The target is a transcriptional regulator from Lactococcus, or possibly one domain of it: MIKIYYNSSNHSSQKAIKWFEAKGLEVSIKKIKQISKEDLVYILFLSNNGFEDIYKRNVRIYFKKHMEKMDKMDFNDTVDFILKHTELLKTPILIDKNKLMIGFNAEEIRKFIPKNHRKYRE

The starting binder is a nanobody: QVQLVETGGGLVQAGGSLRLSCAASGNISSFNILGWYRQAPGKQRELVAAISVDGFKGYADSVQGRFTISRDNAKNAVYLQMNSLTPEDTAVYFCNAKRFSGRRGRSSNNYWGQGTQVTVSS

Predicted structure:
Amino acid sequence: MIKIYYNSSNHSSQKAIKWFEAKGLEVSIKKIKQISKEDLVYILFLSNNGFEDIYKRNVRIYFKKHMEKMDKMDFNDTVDFILKHTELLKTPILIDKNKLMIGFNAEEIRKFIPKNHRKYRE
Amino acid sequence: QVQLVETGGGLVQAGGSLRLSCAASGNISSFNILGWYRQAPGKQRELVAAISVDGFKGYADSVQGRFTISRDNAKNAVYLQMNSLTPEDTAVYFCNAKRFSGRRGRSSNNYWGQGTQVTVSS
């Protein structure tokens, strides 16, 4: 099942949720502050650039103290810190099997359409 | 600096098993994430299994329950036990090791092996 981690005030999160509703695809919707350690580590497994792929744009400007603390942490401490400070994370985050989307991208979101879901339409 | 060499690939009949090994020339315990990826002809490379330094494991849905990733720090090696193989598992399998710098996590100490062919016949 496709899982969406979202922030309710985030426009990109709303676009992703509406996109799946329009396609009639069933998704699991969770608030970003509910992200599990297992899912966060799995996202890092799938990412090309690790933590840098998952941080908000301009995170070093708006969350300077948090970033300075994390510069001295190892991997496990960084993961645990992020779980306490999910405001650092870009939203939405979509996970389904090996498929990952961080932030809204109109091209990438199409990869979440199941093989048996007929294409459509005119 | 760090070299990764995969072994254990080959030809196997459907329903069979293979064990892939990845030997590292450097200290494997220094990596944050170790994993196996695969690429079939004409397809994008995909994550098969990964293991974090903290021991969390992640698997692609298509291999869940059939494949097991493990690491042996003393032997400086990562393993992938592949059971119940099907022709859809046919691919070149790559060992991967990721080390994220504390600062930003942006550093791309991202090491790949040369790959080992796995071919599953019906």

Residues are numbered sequentially along each chain, not by an antibody scheme. All structures and binding effects here are computed, not measured.

The site is largely helical, mixing hydrophobic residues such as Leu44, Phe45, Phe51 and Phe75 with charged ones such as Lys37, Glu38 and Asp71. All three of the binder's CDR loops and some framework residues contact it. Each variant is compared with the template, the best design so far.

## Position 102

The binder's Gly102, in CDR3, only grazes the target's Met70, Asp71 and Met73. Can Gly102 to Arg be regarded as beneficial for engaging the target?

Yes, it is predicted to be beneficial, and the variant becomes the template. Arg102 rests against the target's Phe51 and Thr78, bonds to the Met73 backbone, and forms a hydrogen bond from its own backbone to Tyr55. The binder's Phe100 trades Phe75 for Asn49. The new side chain probably fills space that glycine leaves empty.

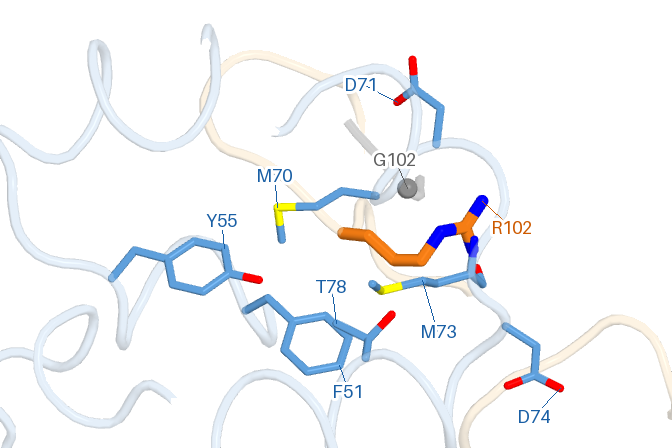
Gly102 to Arg near the target's Phe51, Tyr55, Met73 and Thr78, with the old residue gray, the new orange and the target blue. The close-ups each come from a single predicted structure, whose polar contacts are dashed; only those that persist from model to model count as bonds in the text.

## Positions 58 and 105

The binder's Gly58, in CDR2, brushes the target's Phe45, and Gly105, in CDR3, brushes Glu52. Is the target predicted to be bound less tightly after Gly58 to Val and Gly105 to Leu?

Yes, less tightly in the model, so the template stays. Val58 meets the target's Glu38 and Tyr42, while Leu105 still hardly reaches Glu52. The binder shifts, and its Arg102 loses the bond to Met73. Either substitution could be responsible.

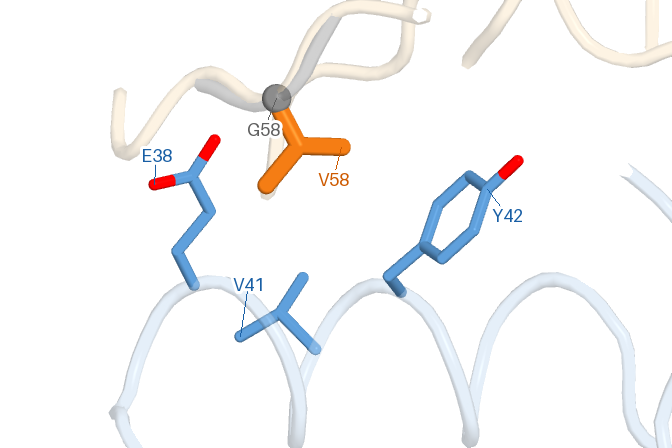
Gly58 to Val beside the target's Glu38, Val41 and Tyr42, with the old binder overlaid on the new pose.

## Positions 33 and 108

The binder's Ile33, in CDR1, lies against the target's Leu44 and Phe45, while Ser108, in CDR3, skims Asn49. Weaker or stronger: the binder with Ile33 to Asn and Ser108 to Asn?

Much weaker, by prediction, and the pair is dropped. The complex cannot be modelled reliably. A polar amide at 33 plausibly suits that oily surface poorly, though neither substitution is tested alone.

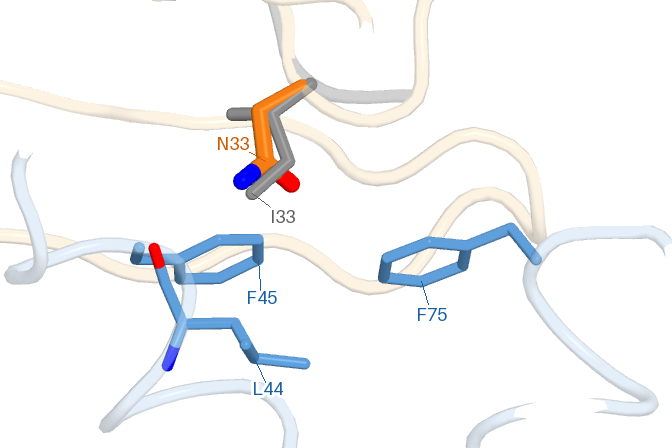
Ile33 to Asn, overlaid on the template's pose, near the target's Leu44, Phe45 and Phe75.

## Position 102 again

The binder's Arg102 contacts the target's Phe51 and Thr78 and hydrogen bonds with Tyr55 and Met73. I'm deciding whether to order the Arg102 to Val variant: is it predicted to bind better or worse than the template?

Neither; predicted binding is about the same, and arginine stays. Valine keeps the packing on Phe51 and Thr78 without either hydrogen bond. This suggests that occupying the space matters more than charge or those bonds.

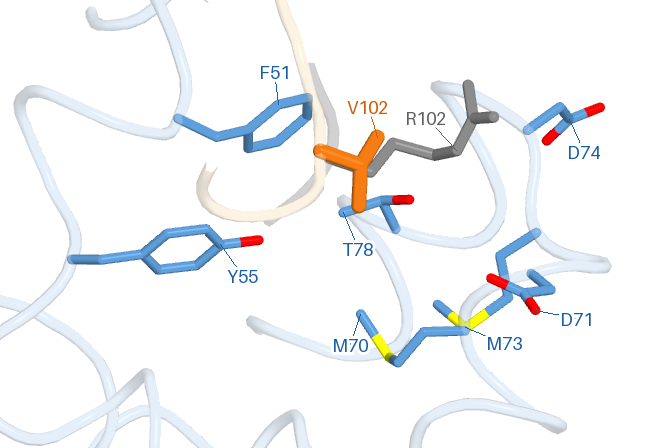
Arg102 to Val among the target's Phe51, Tyr55, Met73 and Thr78.

## Position 58

The binder's Gly58 makes only glancing contact with the target's Phe45. Is the Gly58 to Glu variant expected to keep, gain or lose binding?

It is expected to lose a great deal, and is set aside. No dependable binding arrangement emerges. The carboxylate would presumably be crowded against the target's Tyr42 and Phe45 and repelled by Glu38.

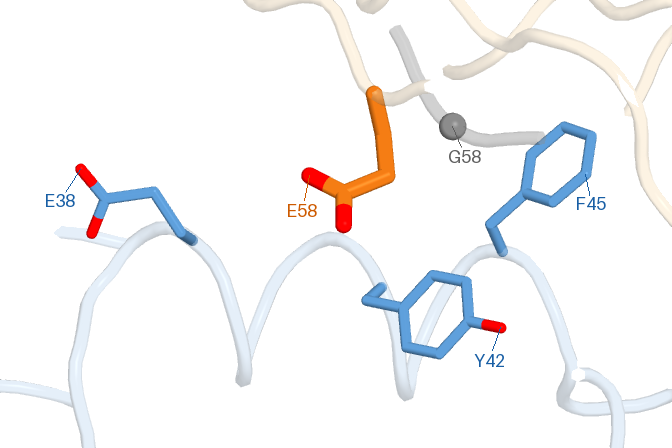
Gly58 to Glu near the target's Glu38, Tyr42 and Phe45.

## Positions 32, 58 and 104

The binder's Asn32, in CDR1, touches the target's Phe75, and Gly58 grazes Phe45. Its Arg104, in CDR3, bonds to the backbone of Tyr55 and Lys56 but sits near the like-charged Lys90. Would a variant with Asn32 to Asp, Gly58 to Val and Arg104 to Gly be predicted to bind more weakly or more strongly?

More strongly, as modelled, and all three enter the template. Asp32 stays on Phe75, Val58 nestles against Tyr42 and Phe45, and Gly104 just skims Glu52 and Tyr55. The binder's Arg102 and Arg103 gain contact with Asp74 and Asp71, respectively. Added hydrophobic packing and relief of repulsion may both help, but the credit cannot be divided, and Val58 also features in an earlier variant that fares worse.

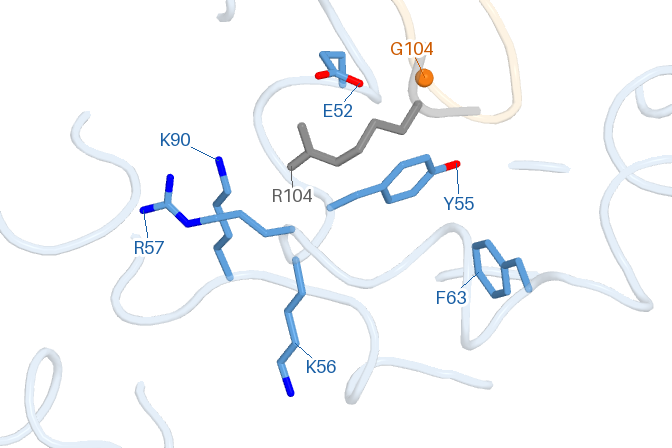
Arg104 to Gly near the target's Glu52, Tyr55, Lys56 and Lys90.

## Position 107

The binder's Ser107, in CDR3, has no lasting contact with the target. Can Ser107 to Thr be regarded as beneficial?

No, it is predicted to be inconsequential, and serine stays. Thr107 only brushes the target's Asn49, and a few contacts come and go elsewhere. An extra methyl group at the rim probably has little to engage.

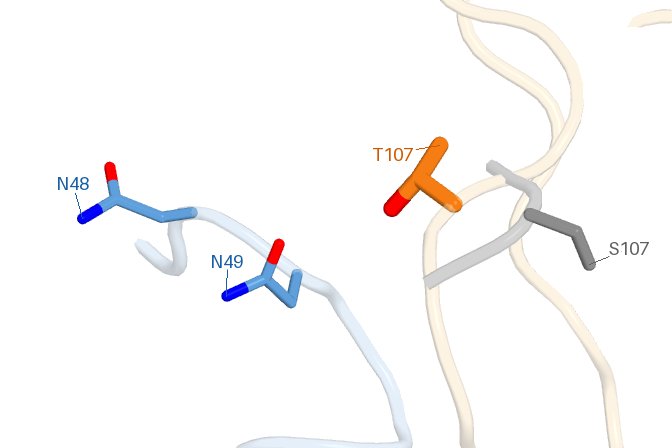
Ser107 to Thr beside the target's Asn48 and Asn49.

## Positions 106 and 109

In the binder's CDR3, Arg106 grazes the target's Asn49, and Asn109 makes no regular contact. Is the target expected to be bound less tightly after Arg106 to Gly and Asn109 to Thr?

No, more tightly according to the prediction, and both join the template. Neither new residue holds on to the target. The binder's Arg102 gains contact with Thr78, while its Lys98 and Gly105 lose hydrogen bonds to Phe45 and Glu52. The contacts do not explain the gain.

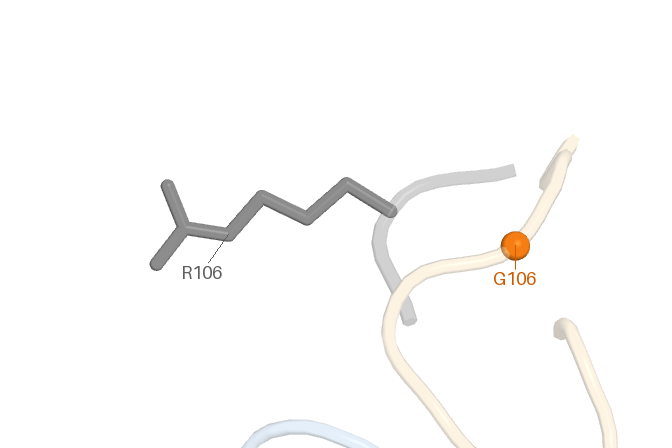
Arg106 to Gly, with the old binder overlaid on the new pose and no target residue close enough to draw.

## Position 101

The binder's Ser101, in CDR3, lightly touches the target's Phe51. Weaker or stronger: the binder with Ser101 to Arg?

Weaker, as modelled, so serine stays. Arg101 merely skims Phe51 and Asp71, forming no salt bridge, and the binder's framework Leu47 loses its backbone bond to the target's Asn98. Another positive charge may be unwelcome near the target's Arg60.

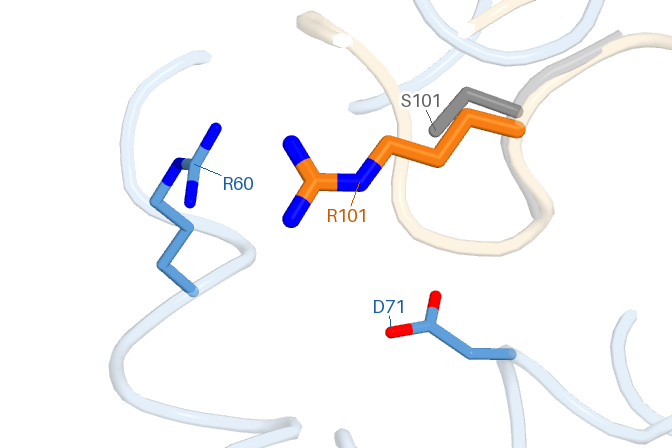
Ser101 to Arg near the target's Arg60 and Asp71.

## Position 98

The binder's Lys98, in CDR3, brushes the target's Phe45 and Ser47. If I order the Lys98 to Asn variant, is it expected to bind better or worse?

Worse; predicted binding drops, and lysine stays. The shorter side chain has no stable contact, and the binder's Leu47 again loses its bond to the target's Asn98, although Gly105 regains one to Glu52. Lysine's long, flexible chain may help seat the loop.

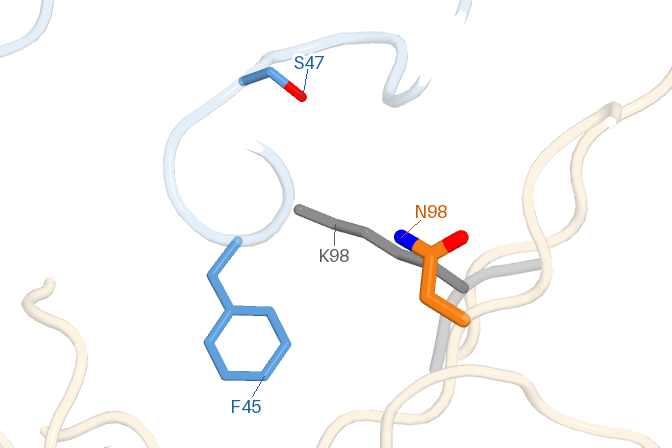
Lys98 to Asn near the target's Phe45 and Ser47.

## Positions 32 and 104

The binder's Asp32 rests on the target's Phe75, and Gly104 grazes Glu52 and Tyr55. Is a variant with Asp32 to Tyr and Gly104 to Asp expected to keep, gain or lose binding?

It is predicted to lose heavily, and neither substitution is kept. The model finds no convincing placement. Tyrosine might crowd Phe75, or aspartate might be repelled by Glu52, but the two cannot be separated.

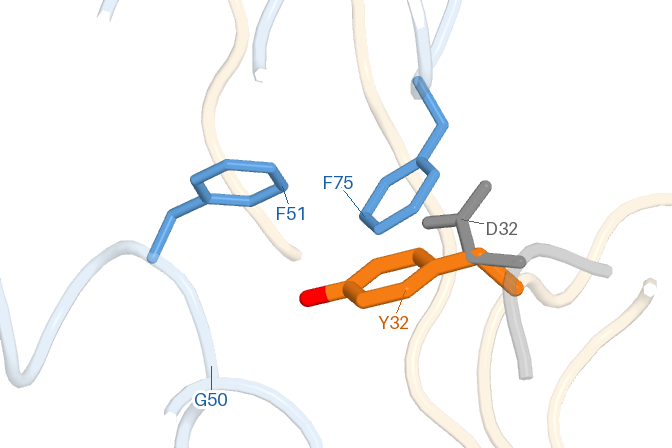
Asp32 to Tyr near the target's Gly50, Phe51 and Phe75.

## Position 58 again

The binder's Val58 sits against the target's Tyr42 and Phe45. Would the Val58 to Met variant be expected to bind more weakly or more strongly?

More strongly, by prediction, and it becomes the template. Met58 keeps both aromatic partners and also reaches Leu46. Its longer, flexible nonpolar chain appears to cover this patch more fully.

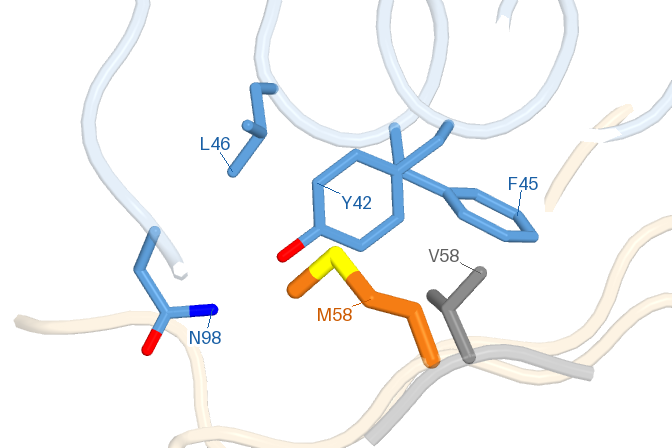
Val58 to Met beside the target's Tyr42, Phe45 and Leu46.

## Positions 33, 34 and 58

The binder's Ile33 contacts the target's Leu44 and Phe45, Leu34 has no persistent partner, and Met58 covers Tyr42, Phe45 and Leu46. Can Ile33 to Leu, Leu34 to Met and Met58 to Val together be regarded as beneficial?

No, they are predicted to be detrimental, and the template stands. Leu33 adds Phe75 and Met34 skims Phe45, but Val58 retains only Tyr42. The binder's framework gains contact with Phe45, while its Ser52 and Val53 leave Phe45 and Phe75. Undoing the favorable methionine probably contributes.

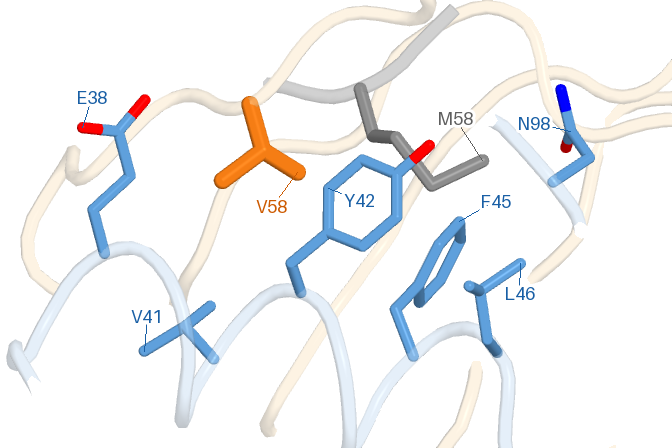
Met58 to Val near the target's Tyr42, Phe45 and Leu46.

## Positions 28, 33 and 58

The binder's Ile28, in CDR1, stays clear of the target, while Ile33 meets Leu44 and Phe45, and Met58 meets Tyr42, Phe45 and Leu46. Is the target predicted to be bound less tightly after Ile28 to Thr, Ile33 to Leu and Met58 to Val?

Yes, far less tightly in the prediction, so none is kept. Thr28 finds no partner, Leu33 again adds Phe75, Val58 misses Leu46, and the binder's Ser52 leaves Phe45. These modest changes do not account for so large a drop; Ile28 might support the shape of CDR1.

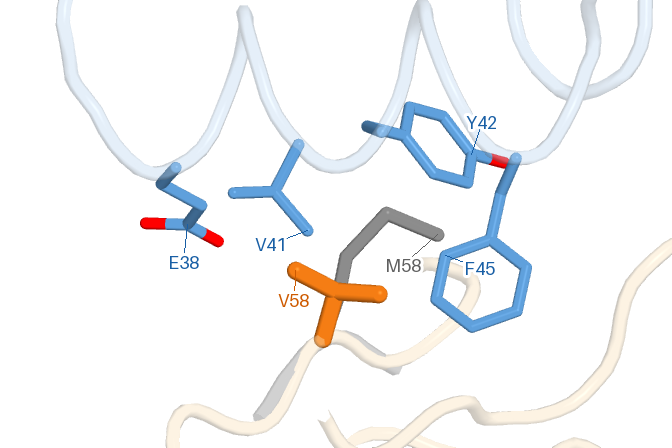
Met58 to Val near the target's Glu38, Tyr42 and Phe45, with the old binder overlaid on the new pose.

## Position 98 again

The binder's Lys98 now just grazes the target's Ser47. Weaker or stronger: the binder with Lys98 to Tyr?

Much weaker, as computed, and lysine stays. Tyr98 bonds to the backbone of the target's Asn48, but the binder's Ile33 loses Leu44 and Arg102 loses Asp74. The rigid ring may unsettle neighboring loops. As with asparagine, lysine seems to matter more than its light contact suggests.

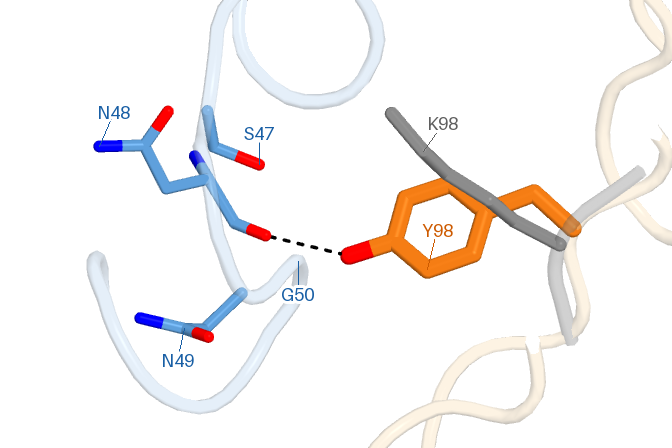
Lys98 to Tyr beside the target's Ser47, Asn48, Asn49 and Gly50.

## The overall best design

The best design carries Asn32 to Asp, Gly58 to Met, Gly102 to Arg, Arg104 to Gly, Arg106 to Gly and Asn109 to Thr. It is predicted to bind far better than the start, with a confidently modelled interface.

Its sequence is: QVQLVETGGGLVQAGGSLRLSCAASGNISSFDILGWYRQAPGKQRELVAAISVDGFKMYADSVQGRFTISRDNAKNAVYLQMNSLTPEDTAVYFCNAKRFSRRGGGSSTNYWGQGTQVTVSS

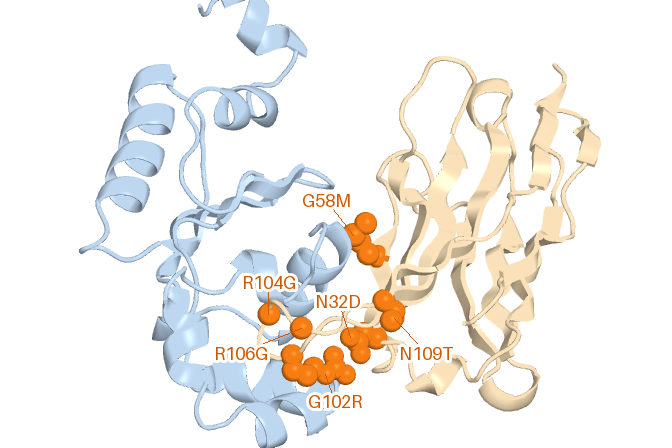
The final complex, with the target pale blue, the binder pale orange and side chains that differ from the start as orange spheres.

## What does this target want from a binder?

The predictions favor hydrophobic cover around the target's Phe45 patch, supplied by the binder's Ile33, Ala50, Phe56 and Met58, with Ser52 alongside. Position 58 does best with a long nonpolar side chain that reaches Leu46. The binder's Asp32 and Val53 cover Phe75, and Phe100 lies on Asn49, Gly50 and Phe51.

Position 102 benefits from a side chain that fills space, with arginine and valine roughly equal. The binder's Arg103 lies along Phe63, Met67 and Met70 and forms a salt bridge with Asp71, though it is never varied. Glycines at 104 and 106 are supported only in combination with other substitutions.

The predictions argue against glutamate at 58, arginine at 101, and replacing Lys98 with asparagine or tyrosine. Less certainly, since they come only in groups, they also discourage replacing Ile28 or Ile33, and pairing Tyr32 with Asp104.